The target is a 4'-phosphopantetheinyl transferase domain-containing protein from Bacillota: MAIKTFILENYPEKEKRHAAVEKAIKEYLENDKVEVLYTSKGKPYIKGTSTEKFISVTTTGTIMLCIFSDMPVGIDGEHLGRFGPENKTDYTALSERFFSEEEAEYVRDGDGDPMRFVRIWVRKEAYVKLTGKGLADFPNFSVTDGERFFAKVNGVPIKKFNINFPGNVDYLFAIAGAE

The starting design is a 63-residue minibinder: SKLTPRQKLAQRKRWVYQTKQAIRYVESLGHTDSPDYINYMEFLNAELKKLKQQVKELEIEVA

The binder lays two helices against the target. The first faces Arg82, Asp90 and a helical stretch from Ala93 to Phe98, and reaches Phe117 and Trp121. The second meets Lys41, Gly42, Glu125, Leu135 and Ala136 of the target. From here on, residues numbered above 63 are the target's, and the others are the binder's unless stated otherwise.

Every structure, and every verdict on whether binding rises, falls or holds, comes from computation rather than measurement. Each design is compared with the best so far, the working design.

Is Tyr37Gln predicted to enhance affinity, reduce it or be neutral?

Result: Affinity-enhancing, by prediction. Tyr37, in the second helix, hydrogen bonds to Glu125 and touches Leu135, whereas glutamine makes no lasting contact. Those losses cannot explain a gain. The binder does shift, bringing Trp15 and Gln18 against Arg97 and Ala22 against Leu94, so the benefit may lie in the new seating. Gln37 joins the working design.

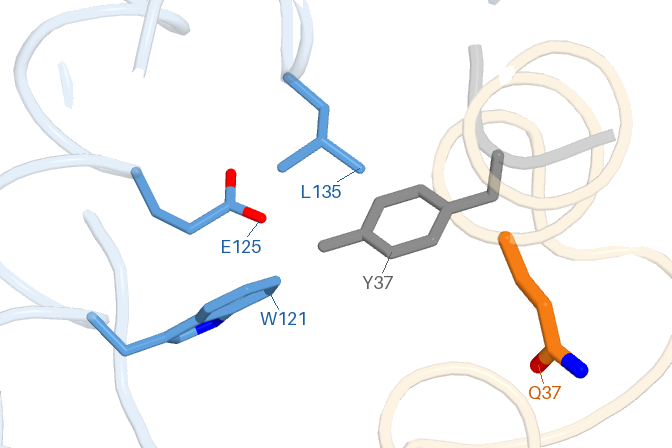
Tyr37Gln near Trp121, Glu125 and Leu135, with the old side chain gray, the new one orange and target residues blue. Each close-up shows one of several predicted models, with close polar atoms joined by dashes; some don't hold up in repeat predictions, and the text doesn't count them.

What does Trp15Gln do to predicted affinity?

Result: It lowers it. Trp15, in the first helix, rests against Arg97, a good partner for an aromatic ring. Glutamine loses that contact here, the binder moves, and Gln21 lets go of Asp90. Trp15 stays.

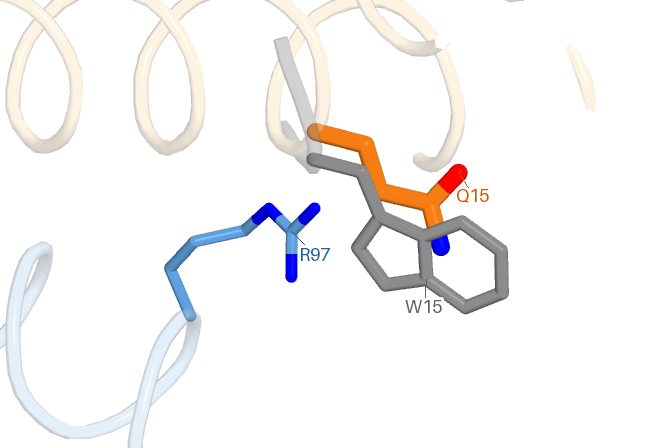
Trp15Gln beside Arg97.

Where does Gln18Phe belong: predicted stronger binder, weaker binder or no change?

Result: A much weaker binder in the model. Phenylalanine still touches Ala93 and Arg97 but cannot keep glutamine's hydrogen bond to Glu96. Gln21 and Ala22 also leave Leu94, suggesting that the ring unsettles the first helix. Gln18 stays.

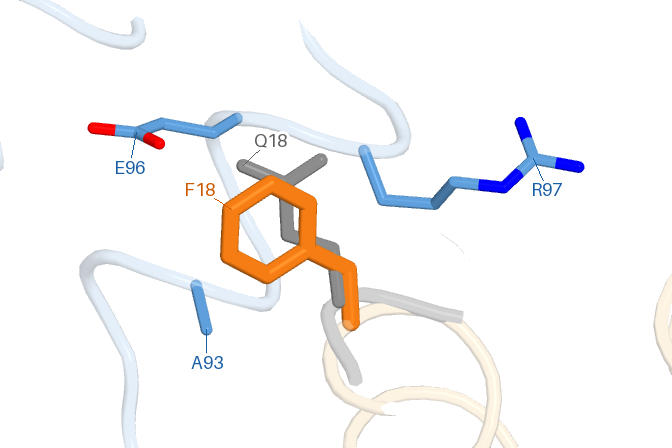
Gln18Phe with Ala93, Glu96 and Arg97.

Can we order Gln21Asn without expecting to lose binding?

Result: No, binding is predicted to drop. Asparagine keeps the hydrogen bond to the Asp90 backbone but, one carbon shorter, no longer reaches Leu94. Arg24 also loses its bond to the Lys88 backbone. Length appears to matter, and Gln21 stays.

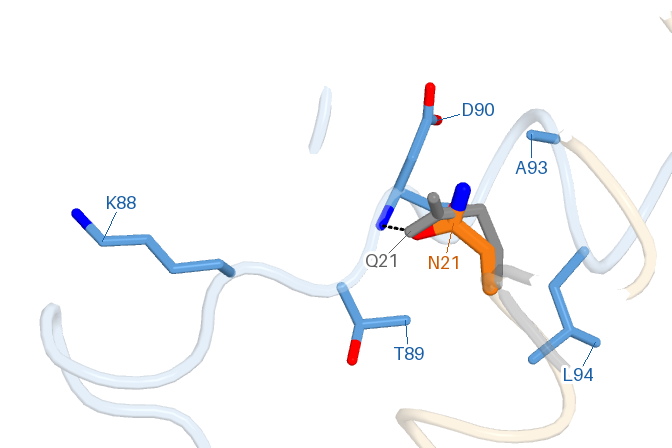
Gln21Asn among Lys88, Asp90 and Leu94.

True or false: Leu3Met strengthens predicted binding?

Result: False; modelled binding is essentially unchanged. Neither side chain holds onto the target from this loop near the binder's N-terminus, and a few contacts change elsewhere to no net effect. Leu3 stays.

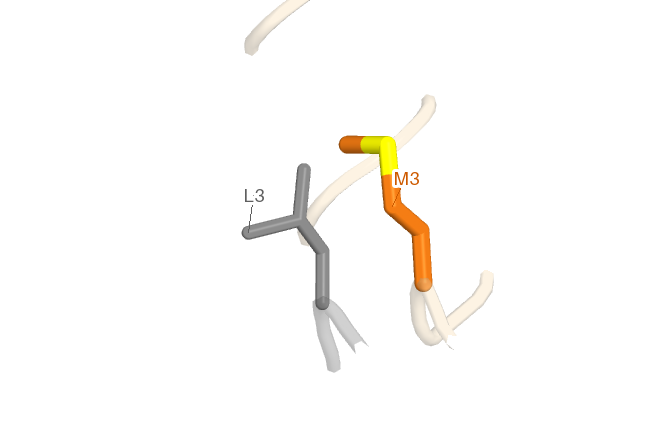
Leu3Met, with no target residue close enough to draw.

Would you expect Gln21Arg to bind more tightly or more loosely than the working design?

Result: Far more loosely, the prediction says. Glutamine fits against Asp90 and Leu94, while the arginine variant yields no reliable placement, so there are no new contacts to interpret. The substitution is dropped.

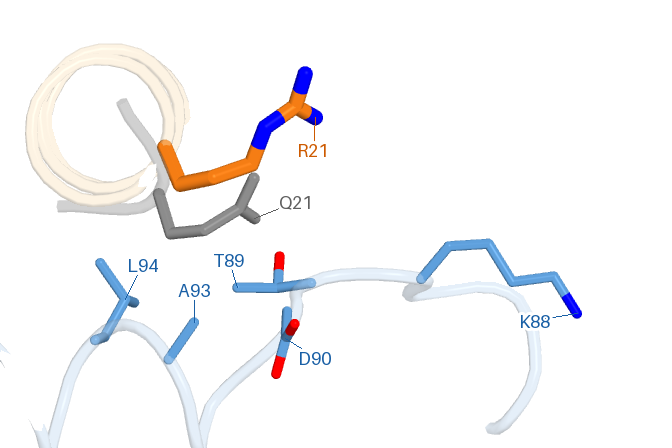
Gln21Arg with Lys88, Asp90 and Leu94.

How would you classify the predicted effect of Leu44Thr with Glu47Lys: enhancing, reducing or neutral?

Result: Strongly affinity-reducing, as computed. In the second helix, Leu44 nestles against Phe98 and Leu135, and Glu47 forms a salt bridge with Arg97. Threonine gives up that hydrophobic packing, lysine puts a positive charge beside Arg97, and the binder shifts. Either substitution could be responsible, and neither is kept.

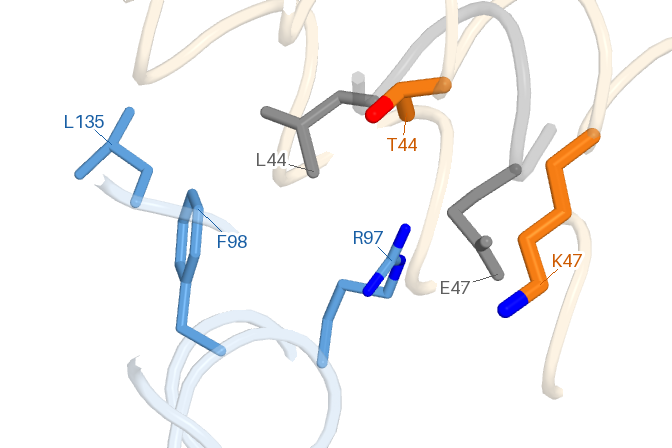
Leu44Thr and Glu47Lys with Arg97, Phe98 and Leu135.

What happens to predicted affinity with Ser28Asn and Asp33Phe together?

Result: It falls sharply. Ser28 hydrogen bonds to Arg82 through both side chain and backbone; asparagine keeps only the backbone bond. In the connecting loop, Asp33 grazes the target's Lys14 and Arg17, while phenylalanine only brushes the target's Arg17 and Thr59. Losing an acid near basic residues may add to the cost, but the effects cannot be separated. Both are dropped.

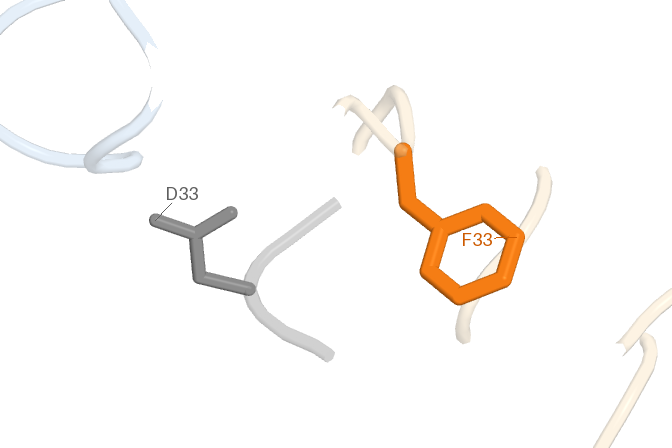
Asp33Phe, with the old binder laid onto the new pose and no target residue close enough to draw.

Does Tyr17His sort as a predicted stronger binder, weaker binder or no change?

Result: A far weaker binder, by prediction. Tyr17, in the first helix, hydrogen bonds to Asp90 and lies against it and Ala93. Histidine hardly meets either, probably because it lacks tyrosine's reach, and nearby contacts with Leu94 and Lys88 go too. Tyr17 stays.

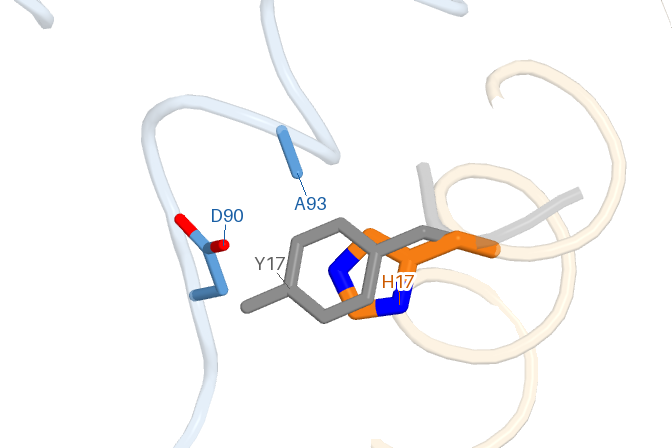
Tyr17His facing Asp90 and Ala93.

Could we order Phe43Met and expect to keep our binding?

Result: No, computed binding declines. Phe43, in the second helix, covers Phe98, Leu135 and Ala136. Methionine keeps the last two but loses Phe98, which suggests that a broad ring suits this patch better than a flexible chain. Phe43 stays.

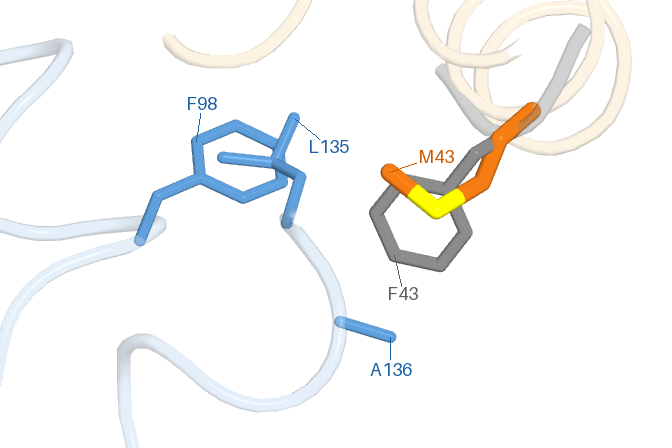
Phe43Met against Phe98, Leu135 and Ala136.

True or false: Ala22Lys with Leu29Asp improves predicted binding?

Result: False; modelled binding is much weaker. Ala22 tucks against Leu94 and Phe98, and Leu29 leans on Arg82. The variant has no dependable pose. Lysine may crowd a hydrophobic spot, or aspartate may be repelled by nearby Glu78, but neither is tested alone. Both are dropped.

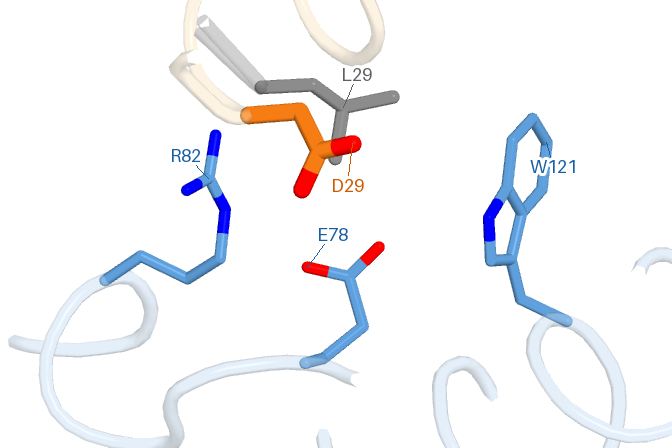
Leu29Asp near Glu78, Arg82 and Trp121, with the variant laid onto the earlier design's pose.

Should we expect Leu29Lys to bind more tightly or more loosely?

Result: More tightly, according to the model. From the end of the first helix, lysine keeps leucine's contact with Arg82 and also reaches the target's Thr60, while Tyr25 gains a hydrogen bond to Arg82. A long, positive side chain plausibly suits the neighbourhood of Asp76 and Glu78. Lys29 joins the working design.

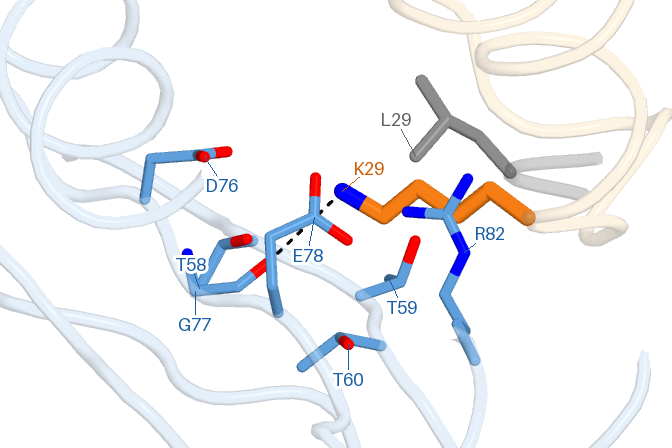
Leu29Lys among the target's Thr60, Asp76, Glu78 and Arg82.

Is Ala22Pro with Tyr40Phe predicted to be enhancing, reducing or neutral for affinity?

Result: Heavily affinity-reducing in the calculation. The binder shifts, position 22 trades Leu94 and Phe98 for Thr89, and Tyr17 leaves Asp90. Tyr40, in the second helix, touches Trp121 and Leu135 and hydrogen bonds to Glu125; phenylalanine keeps only Trp121. Proline's tendency to disrupt helices and the missing hydroxyl could both contribute. Neither is kept.

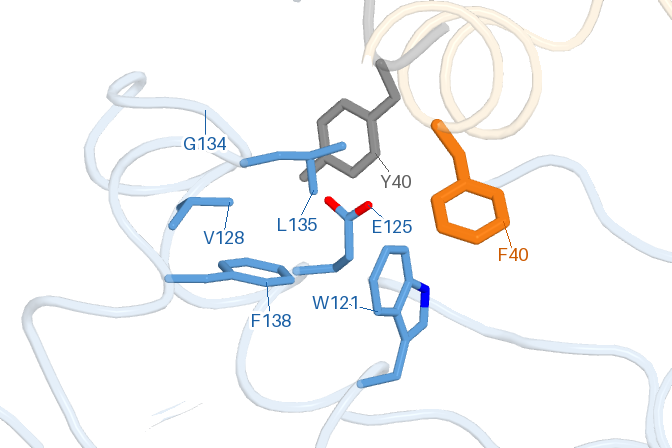
Tyr40Phe with Trp121, Glu125 and Leu135.

What does Gln21Arg do to predicted affinity now that Lys29 is present?

Result: It lowers it greatly. Arginine touches Leu94 but loses glutamine's contact with Asp90, including the backbone hydrogen bond. It seems too large for this spot, despite the acid nearby. Gln21 stays.

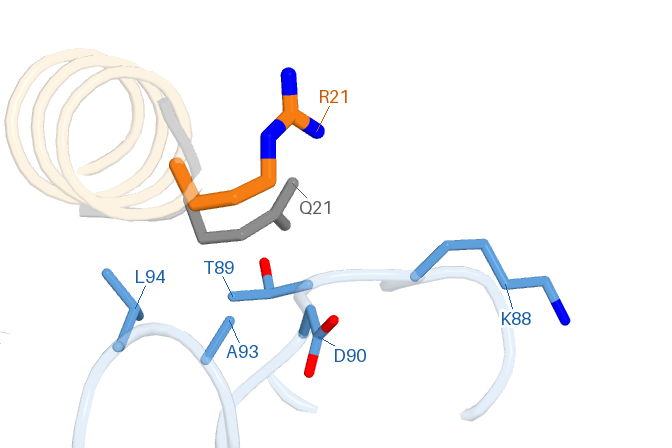
Gln21Arg near Lys88, Asp90 and Leu94.

Which bin takes Pro35Ala: predicted stronger, weaker or unchanged?

Result: No real change is predicted. Early in the second helix, both residues sit against the target's Gly42, so the proline ring appears dispensable. Pro35 stays.

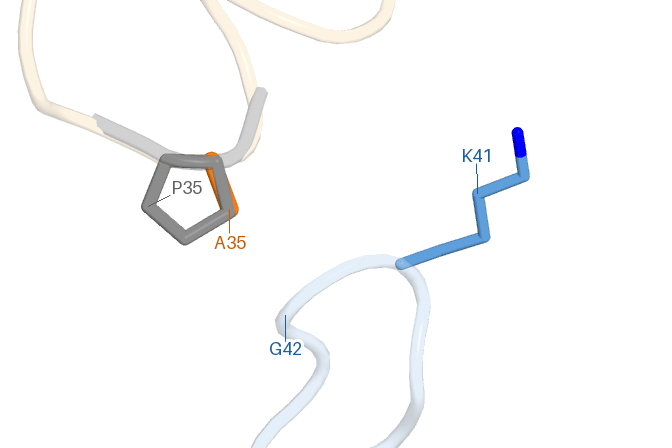
Pro35Ala beside the target's Lys41 and Gly42.

Can we order Trp15Gln with Tyr40Lys without fearing a predicted loss?

Result: Yes, binding is expected to improve. This time Gln15 touches Arg97, as tryptophan does. Lys40 gives up Leu135 but stays against Trp121 and replaces tyrosine's hydrogen bond to Glu125 with a salt bridge. That charge pair is an appealing explanation, since Trp15Gln alone fares worse on an earlier background, but Tyr40Lys is never isolated. Both join the working design.

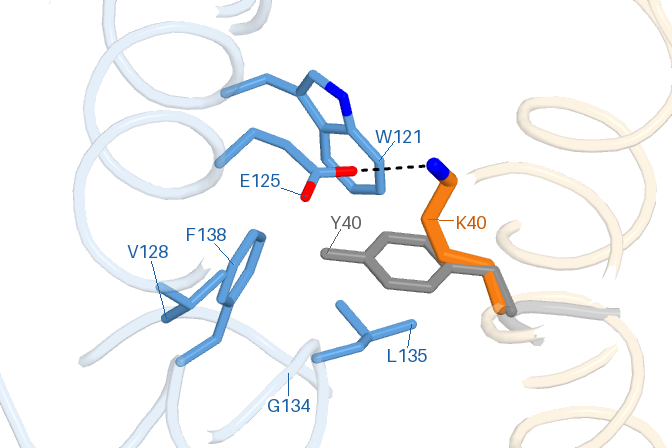
Tyr40Lys with Trp121, Glu125 and Leu135.

True or false: Leu44Tyr strengthens predicted binding?

Result: False; computed binding holds about level. Tyrosine keeps leucine's contacts with Phe98 and Leu135 and adds Trp121, which Val26 loses. The patch apparently accepts a larger residue without rewarding it. Leu44 stays.

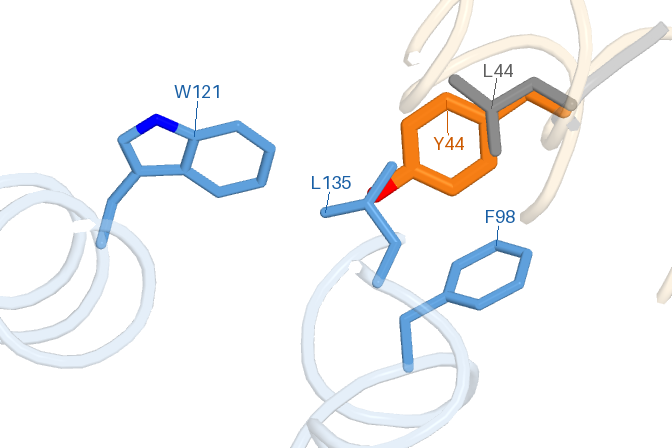
Leu44Tyr among Phe98, Trp121 and Leu135.

Would you expect Tyr25Leu to bind more tightly or more loosely?

Result: Neither; it is predicted to bind about as well. Leucine loses Tyr91 and tyrosine's side-chain hydrogen bonds to Glu78 and Arg82. It keeps the backbone bond to Arg82 and the packing against Phe83, Leu94, Phe117 and Trp121, so filling this hydrophobic pocket may be what counts. Tyr25 stays.

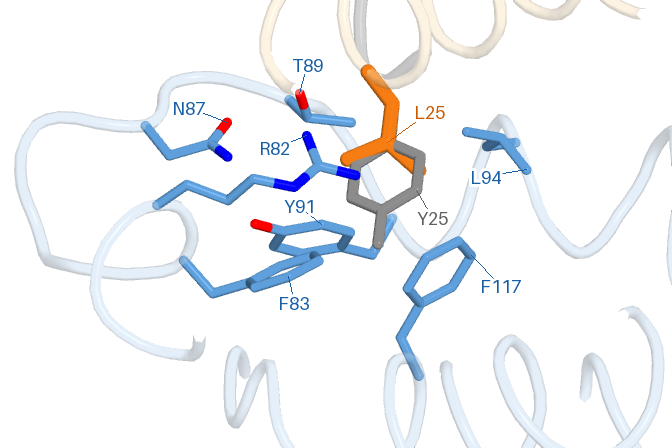
Tyr25Leu with Arg82, Phe83, Tyr91, Leu94 and Phe117.

The best design overall carries Trp15Gln, Leu29Lys, Tyr37Gln and Tyr40Lys. It is predicted to bind far better than the start, through a confidently modelled interface: SKLTPRQKLAQRKRQVYQTKQAIRYVESKGHTDSPDQINKMEFLNAELKKLKQQVKELEIEVA

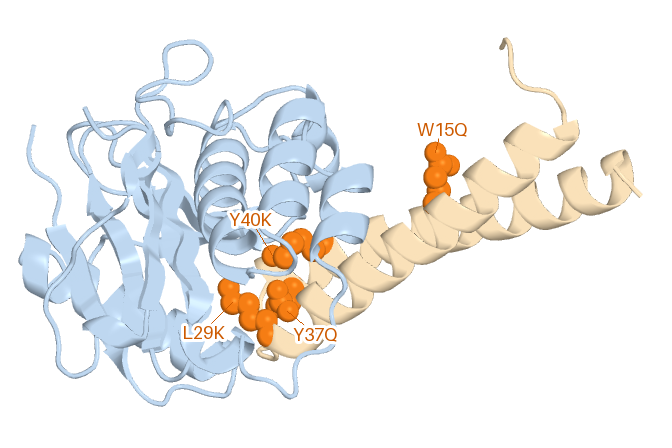
The final complex, with the target pale blue, the binder pale orange and side chains that differ from the start as orange spheres.

What, then, does this target want? Along the first helix, the predictions favor polar side chains of the right reach: Tyr17 for Asp90, Gln18 beside Ala93 and Arg97, and Gln21 spanning the Asp90 backbone and Leu94. They favor hydrophobic packing too, with tyrosine or leucine at 25, phenylalanine at 43, and leucine or tyrosine at 44. At 29 they favor lysine, which in the final model lies against Glu78 and bonds to the Gly77 backbone. At 37 they prefer glutamine to tyrosine, apparently for indirect reasons.

Paired substitutions lend less certain support to a small Ala22, Ser28 at Arg82, Asp33 near the target's Arg17, and the salt bridges from Lys40 to Glu125 and Glu47 to Arg97. Positions 3 and 35 tolerate the changes tried.

The predictions argue against histidine at 17, phenylalanine at 18, a shorter or much larger residue at 21, and methionine at 43. More tentatively, they warn against lysine or proline at 22, an acid at 29, a small polar residue at 44 and a positive charge at 47.